Side-chain substitutions in a minibinder against a Microbacterium cupin protein

The target was a cupin domain-containing protein from Microbacterium.

Target sequence: MSALDAGSGLDAGAGSGVDAVAVASAGPDAGSGADAGAGSDAGSGIDAGSGIDARAVDLPHEALPAATVVSGSPTAALLPLATVGDTEVGIWEMTPGTASDTEADEVFVVLSGRAVIEFVSPPLPPLEVGPGSLVRLAEGMQTVWTVTETLRKVYVA

Starting minibinder sequence: NRILRILEDLERDPNMSPAKRRRRMRRRMRKEARELKREGASPREVEEFEAEMMREYEERFGV

Folding the sequences together gives this model.
């Protein structure tokens, strides 16, 4: 019986210097009781043994809340795709513009695009990100994202 | 009350997009479910917590 949960500590964080990219290998999934993804959005989840092209999937963009927008008319999308142990894996994307945000405890890798992340609280040096950037964010960080090329990232949170 | 604490924390940043707020709720729910298991809750008790959390979230935030 392997009903025990994989991670148990919040304090350790999921991003202890890890390999964040995995392509699921084929596995026999009988197709009954398979997870339909973490979100309730129809057809967006990845069943065990299958995969998608994360660069190509259509994402449900919406305007960012006006109070967070510093400049431009950026939109963002968030598509949950799977739960692995206690973590959620999904895709986030933001179109060009500048907006503030409150971050979750997460690790992400950028698939495409370009941005600068400014860290307002706690203050840290700005971070330039682009394809291949692997970044750790802590719960509650206050940031400002300036996106210059639509940025798509895979997150684990 | 675990659920009330989560809901109050989510309200603290009213400018978060609905999708991001729901993601944060999902994360908090998983954390609290793990704590309940550690404290000896049965699978059914955990399922009941999760259902109540989803119900209360929908009532508070509207989807």

All structures and changes in binding described here were predicted by a computational model, and none was measured.

The first trial combined N15→L, S17→K and R27→H in the binder, and predicted binding was greatly reduced. Loop residue N15 had grazed target P65, A67 and T68, and S17 had rested on P65. R27, in the binder's second helix, had engaged target D105 through a salt bridge and a backbone hydrogen bond, which a shorter, mostly neutral histidine would struggle to reproduce. The variant could not be placed reliably on the target, and no one substitution could be blamed.

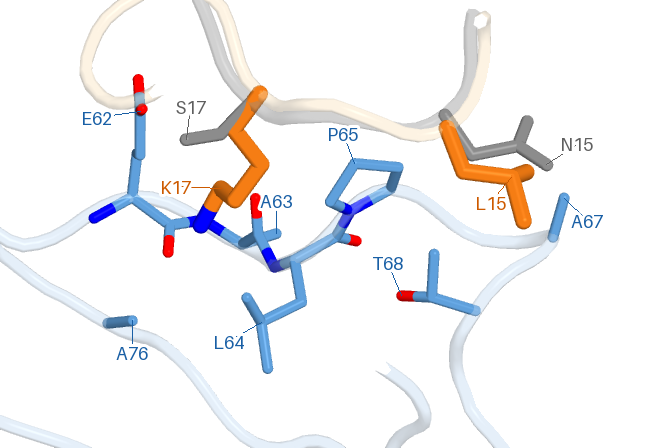
S17→K and N15→L laid onto the earlier pose near target P65, A67 and T68, with old side chains gray, new ones orange and target residues blue. These views use one predicted model apiece and draw its polar contacts as dashes; the description keeps to bonds found in a majority of the models.

The second trial, A19→R with R30→H and R34→N, was also predicted to bind far worse and gave no dependable pose. All lay in the second helix. A19 had brushed target E62 and L78, R30 had hydrogen-bonded to the backbone of target D86 and A157, and R34 had formed a salt bridge with D86. Crowding at position 19 or the loss of positive charge near D86 could have been responsible.

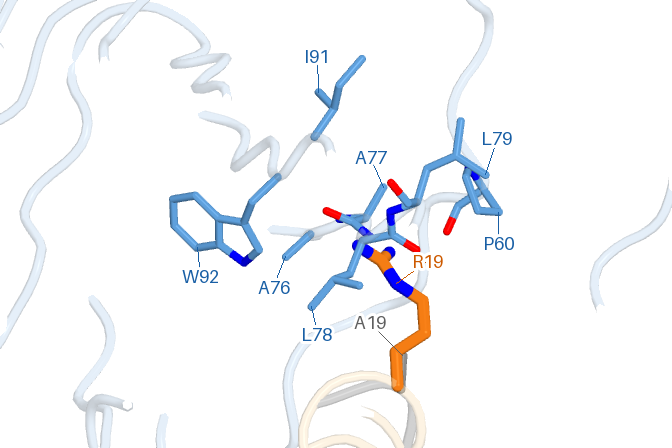
A19→R laid onto the earlier pose, with target A76, L78 and W92.

D13→S, K20→Y and R22→G together were expected to hurt binding badly. Binder D13 had hydrogen-bonded to target T102, K20 had paired with target D101, and R22 had no lasting partner. Tyrosine cannot replace lysine's charge, and glycine tends to loosen a helix, but the variant's placement was too uncertain to tell these effects apart.

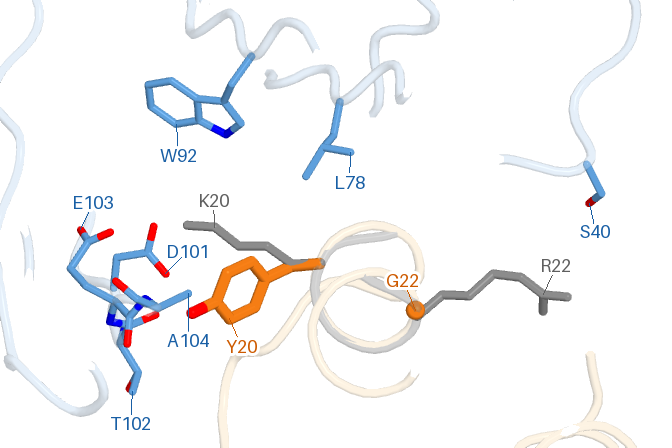
K20→Y and R22→G laid onto the earlier pose, near target D101, T102 and E103.

The fourth trial made R30→Y alone and was predicted to impair binding severely, leaving no credible pose. Arginine's flexible chain had lain along target D86 while donating hydrogen bonds to the backbone of D86 and A157. A rigid, uncharged ring probably could not serve that acidic site in the same way.

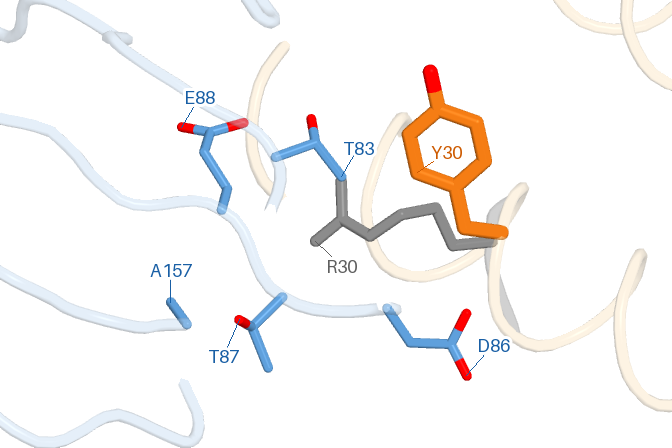
R30→Y laid onto the earlier pose, among target D86, E88 and A157.

With R34→A, predicted binding was essentially unchanged. The salt bridge to target D86 disappeared and alanine made no steady contact. The pose shifted, and binder R27 lost its hydrogen bond to the backbone of target D105. Although R34 lay only a helical turn from R30, its charge appeared dispensable. The starting sequence remained the working design.

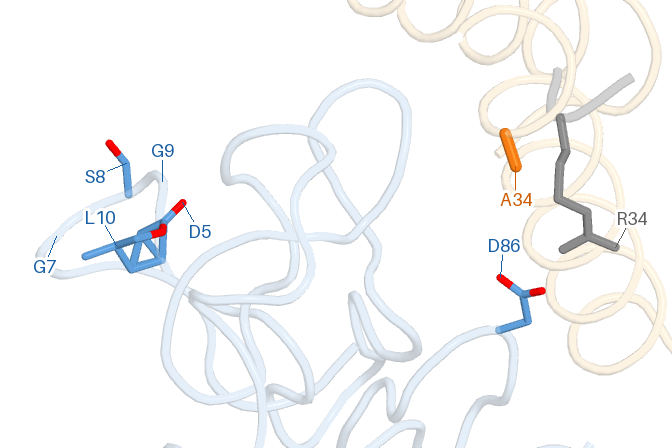
R34→A with target D86 and nearby residues including S8 and L10.

In the sixth trial, K20→A, the binder was predicted to bind much worse. Lysine had lain against target D101 and formed a salt bridge with it, whereas alanine had neither the reach nor the charge, and no reliable pose emerged. This suggested that losing K20 could have been enough to explain the third trial.

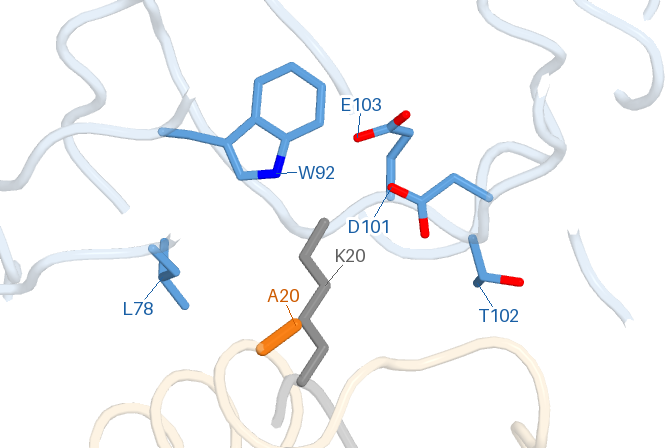
K20→A with target D101, T102 and E103.

R30→P sharply reduced predicted binding, again without a trustworthy pose. Proline removed the side chain that had bonded to the backbone of target D86 and A157, and it may also have bent the helix. Since tyrosine had fared poorly too, the loss of arginine's interactions was the simpler explanation.

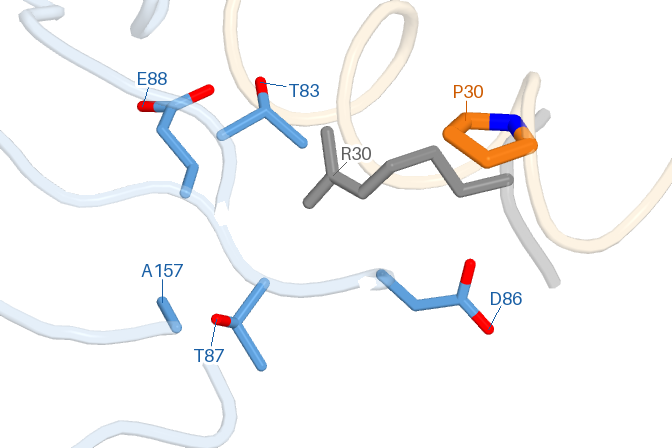
R30→P with target D86, E88 and A157.

The eighth trial brought together M16→I, A19→I and R30→W, and was predicted to impair binding heavily. Binder M16 had only skimmed target P65 and T102, and A19 had been similarly close to target E62 and L78. The variant's position on the target was unresolved. Loss of R30 fitted the earlier results, though the branched isoleucines might have contributed.

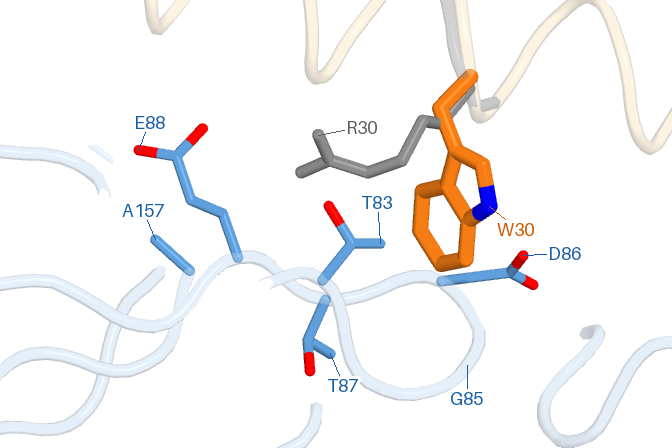
R30→W laid onto the earlier pose, near target D86, E88 and A157.

R23→F, in the second helix, improved predicted binding. Arginine had lain against target L78, E88 and Y155 and formed a salt bridge with target E106. Phenylalanine gave up that bridge, kept the other contacts and extended them to target A104 and A157. This largely nonpolar patch probably suited a broad hydrophobic ring better than a charged group. As the pose shifted, binder R27 switched its salt bridge from target D105 to E139. The variant became the working design.

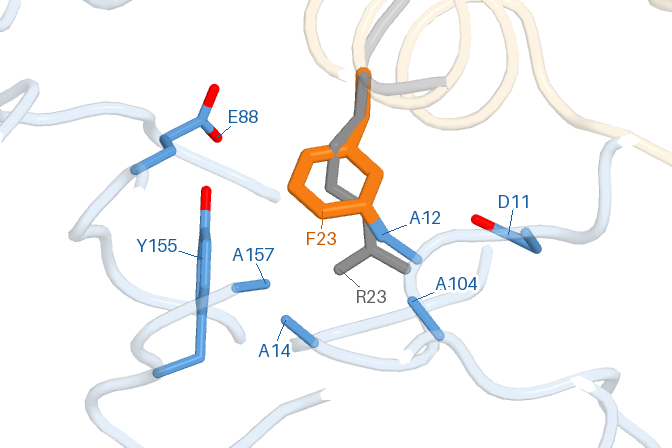
R23→F with the old binder laid onto the new pose, among target E88, A104, Y155 and A157.

The tenth trial, E50→K, left predicted binding about where it was. Neither side chain at this position in the binder's third helix held a steady contact with the target. The pose moved somewhat, but reversing a charge outside the interface offered no evident gain, and E50 was kept.

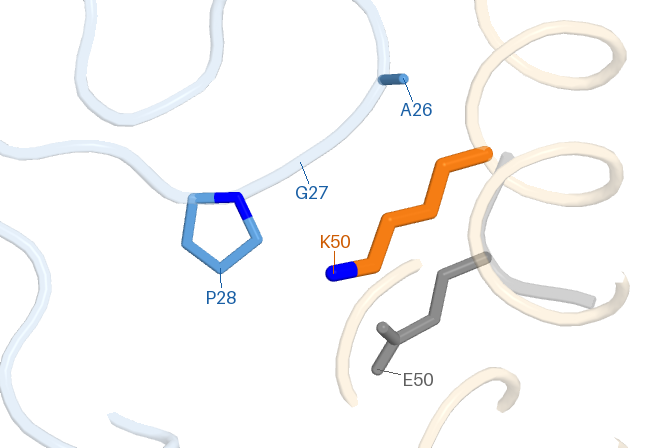
E50→K with target A26, G27 and P28.

With P18→N and R27→K, the binder was predicted to bind better. At the start of the second helix, asparagine grazed target E62 just as proline had. R27 had rested on target A104 and paired with E139, while lysine made only glancing contact with target D105, E139 and A157 in a shifted pose. These contacts did not explain the gain, and neither substitution was tested alone. Both entered the working design.

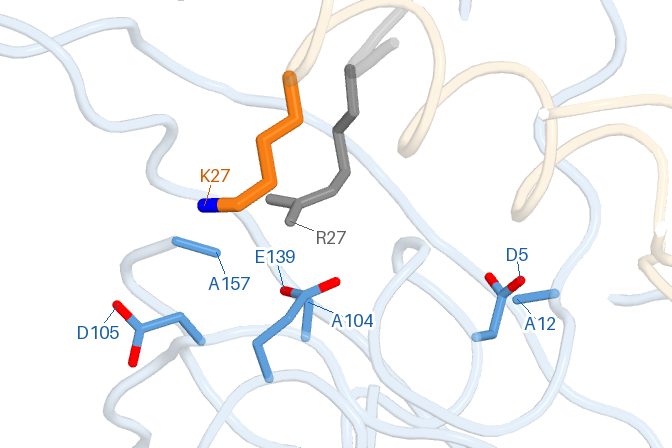
R27→K with target A104, D105, E139 and A157.

M54→L made no appreciable difference to predicted binding. Methionine in the third helix had had no steady target partner, and leucine only brushed target D41 after the pose shifted. Exchanging one hydrophobic side chain for another here seemed to matter little, and the substitution was set aside.

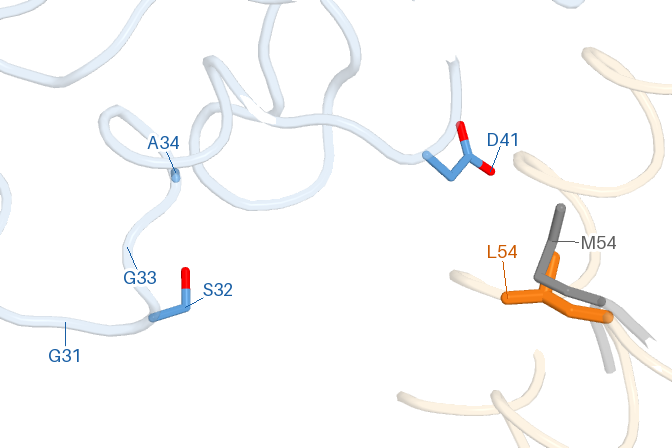
M54→L with target G33, A34 and D41.

The thirteenth trial paired A19→L with R22→L and was expected to hurt binding considerably. Leucine at 19 still grazed target L78 but no longer E62, and position 22 stayed out of contact. The pose shifted, breaking a hydrogen bond that binder S17 had by then formed with target E62. The larger side chain at 19 may have pushed this end of the helix away, although an effect of R22→L could not be excluded.

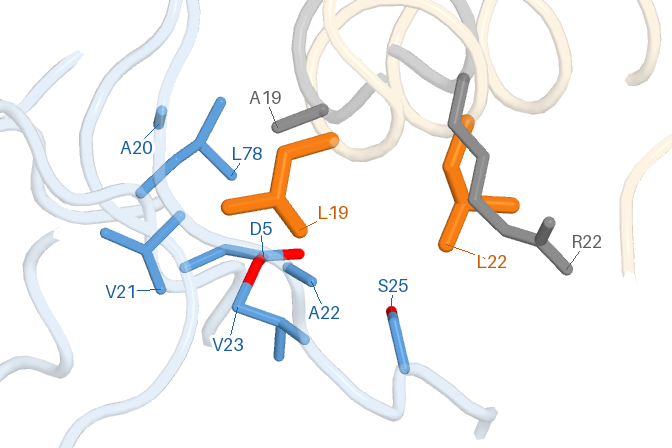
A19→L and R22→L with target L78, V21 and V23.

I3→V, S17→T and M54→L together were predicted to improve binding. Positions 3 and 54, in the first and third helices, had no steady target contact before or after. S17 had hydrogen-bonded to target E62 and rested on P65, whereas threonine nestled against E62, L64 and P65, its extra methyl group plausibly improving the fit. In the shifted pose, the backbone of binder N18 gained a hydrogen bond to target E62, and binder R24 lost one to the backbone of target E103. T17 was the likeliest contributor, but it was not isolated. All three were carried into the working design.

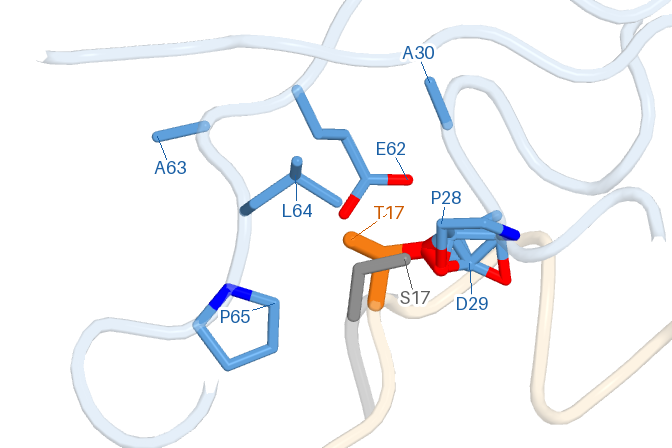
S17→T with target E62, A63, L64 and P65.

In the fifteenth trial, N18→P, F23→L and K27→R, predicted binding fell steeply. Proline has no backbone NH to donate, and the hydrogen bond from position 18 to target E62 vanished. Leucine kept target L78, E88 and Y155 but missed A104 and A157, which the ring had reached. At position 27, contact with target A104 gave way to contacts with D105 and A157 and a salt bridge to E139. The binder took a different pose, and the restored bridge evidently did not offset the combined losses.

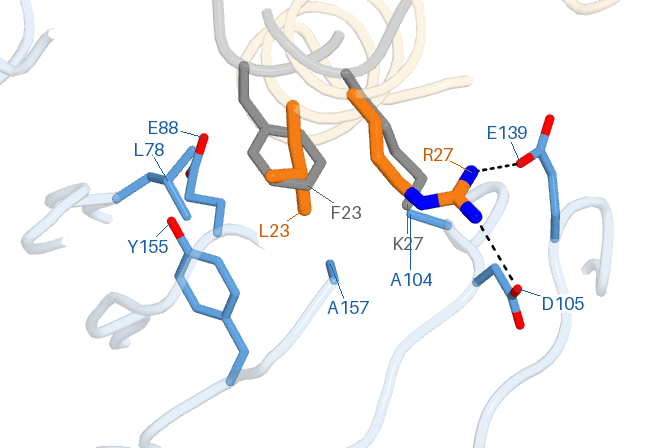
F23→L and K27→R with target L78, A104, E139, Y155 and A157.

T17→L by itself was predicted to bind far worse. Threonine had fitted against target E62, L64 and P65. Leucine kept E62, lost L64 and P65 and met target A76 instead, with the binder in a different pose. This loop site apparently wanted a compact side chain more than added hydrophobic surface.

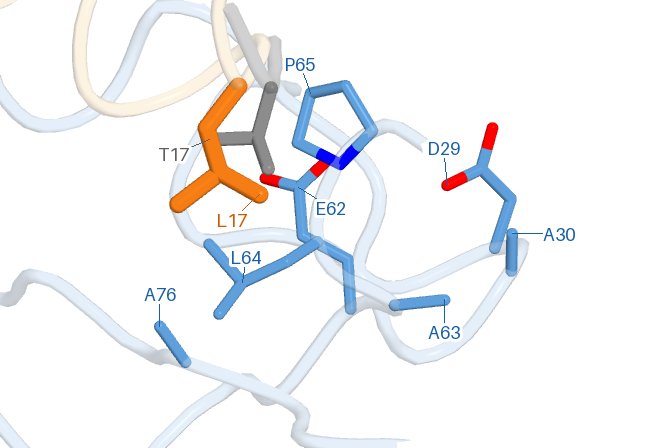
T17→L with target E62, L64, P65 and A76.

The seventeenth trial, N18→S with R21→F and F23→Y, was predicted to impair binding greatly. Serine preserved the backbone hydrogen bond to target E62, position 21 remained out of contact, and tyrosine met the same target residues as phenylalanine. The pose shifted, and binder R24 even regained its bond to the backbone of target E103. The contacts did not account for the loss. Burying tyrosine's hydroxyl in a nonpolar patch was one untested possibility.

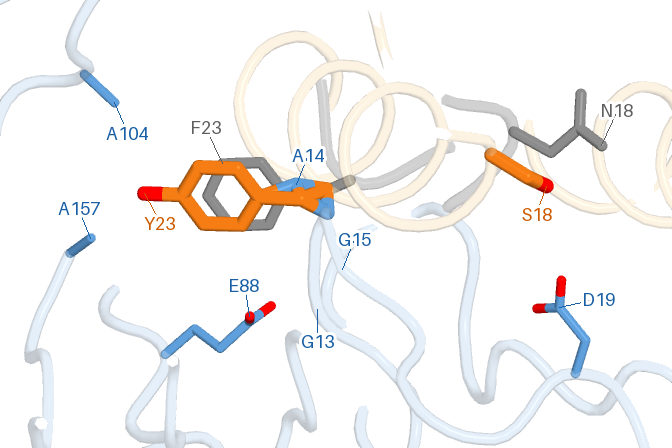
F23→Y and N18→S with target E88, A104 and A157.

M25→R was expected neither to help nor to hurt. Methionine at this second-helix position had no steady target contact, and arginine formed a salt bridge with target D41 as the pose shifted. That residue lies in a glycine-rich, probably mobile stretch, where an ion pair may be worth little. The substitution was not kept.

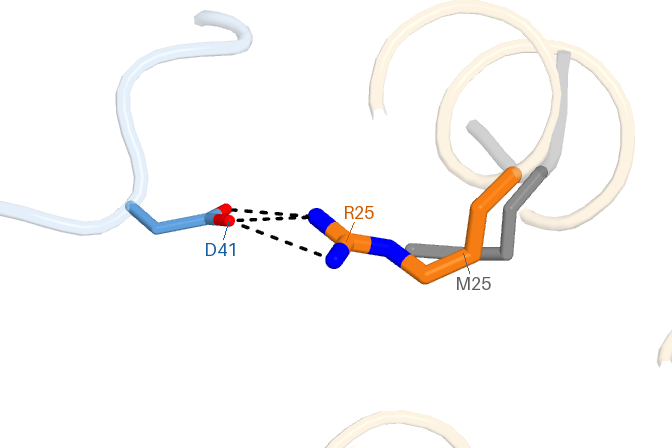
M25→R with target D41.

The best design overall was the one from the fourteenth trial, carrying I3→V, S17→T, P18→N, R23→F, R27→K and M54→L. It was predicted to bind far better than the starting sequence, with a confidently modelled interface.

Final minibinder sequence: NRVLRILEDLERDPNMTNAKRRFRMRKRMRKEARELKREGASPREVEEFEAEMLREYEERFGV

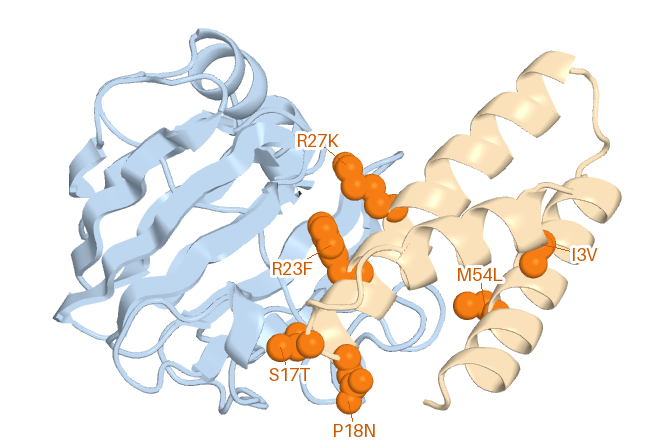
The final complex, with the target pale blue, the binder pale orange and side chains that differ from the start as orange spheres.

Against this target, the predictions favored a helix presenting a hydrophobic ring among positively charged side chains. Binder F23 covered target L78, E88, A104, Y155 and A157. It outperformed arginine directly, while leucine and tyrosine appeared only in combinations predicted to bind much worse. Binder K20 paired with target D101, and binder R30 bonded to the backbone of target D86 and A157 and paired with E88. Every variant that replaced K20 or R30 lost a reliable pose. Binder R24 and R26 added salt bridges to target E139 and E88, respectively, though neither was varied. Lysine at 27 lay against target A104, and the salt bridge from R34 appeared optional.

Where the loop entered that helix, the predictions favored a compact residue such as threonine at 17, against target E62, L64 and P65. The backbone of binder N18 and A19 hydrogen-bonded to E62, which argued against proline at 18, and every combination that enlarged A19 fared poorly. The main things to avoid were therefore bulk at 17 and probably 19, and the loss of the long, positive side chains at 20 and 30. Single substitutions at 25, 50 and 54 brought no predicted gain, even when one added a salt bridge.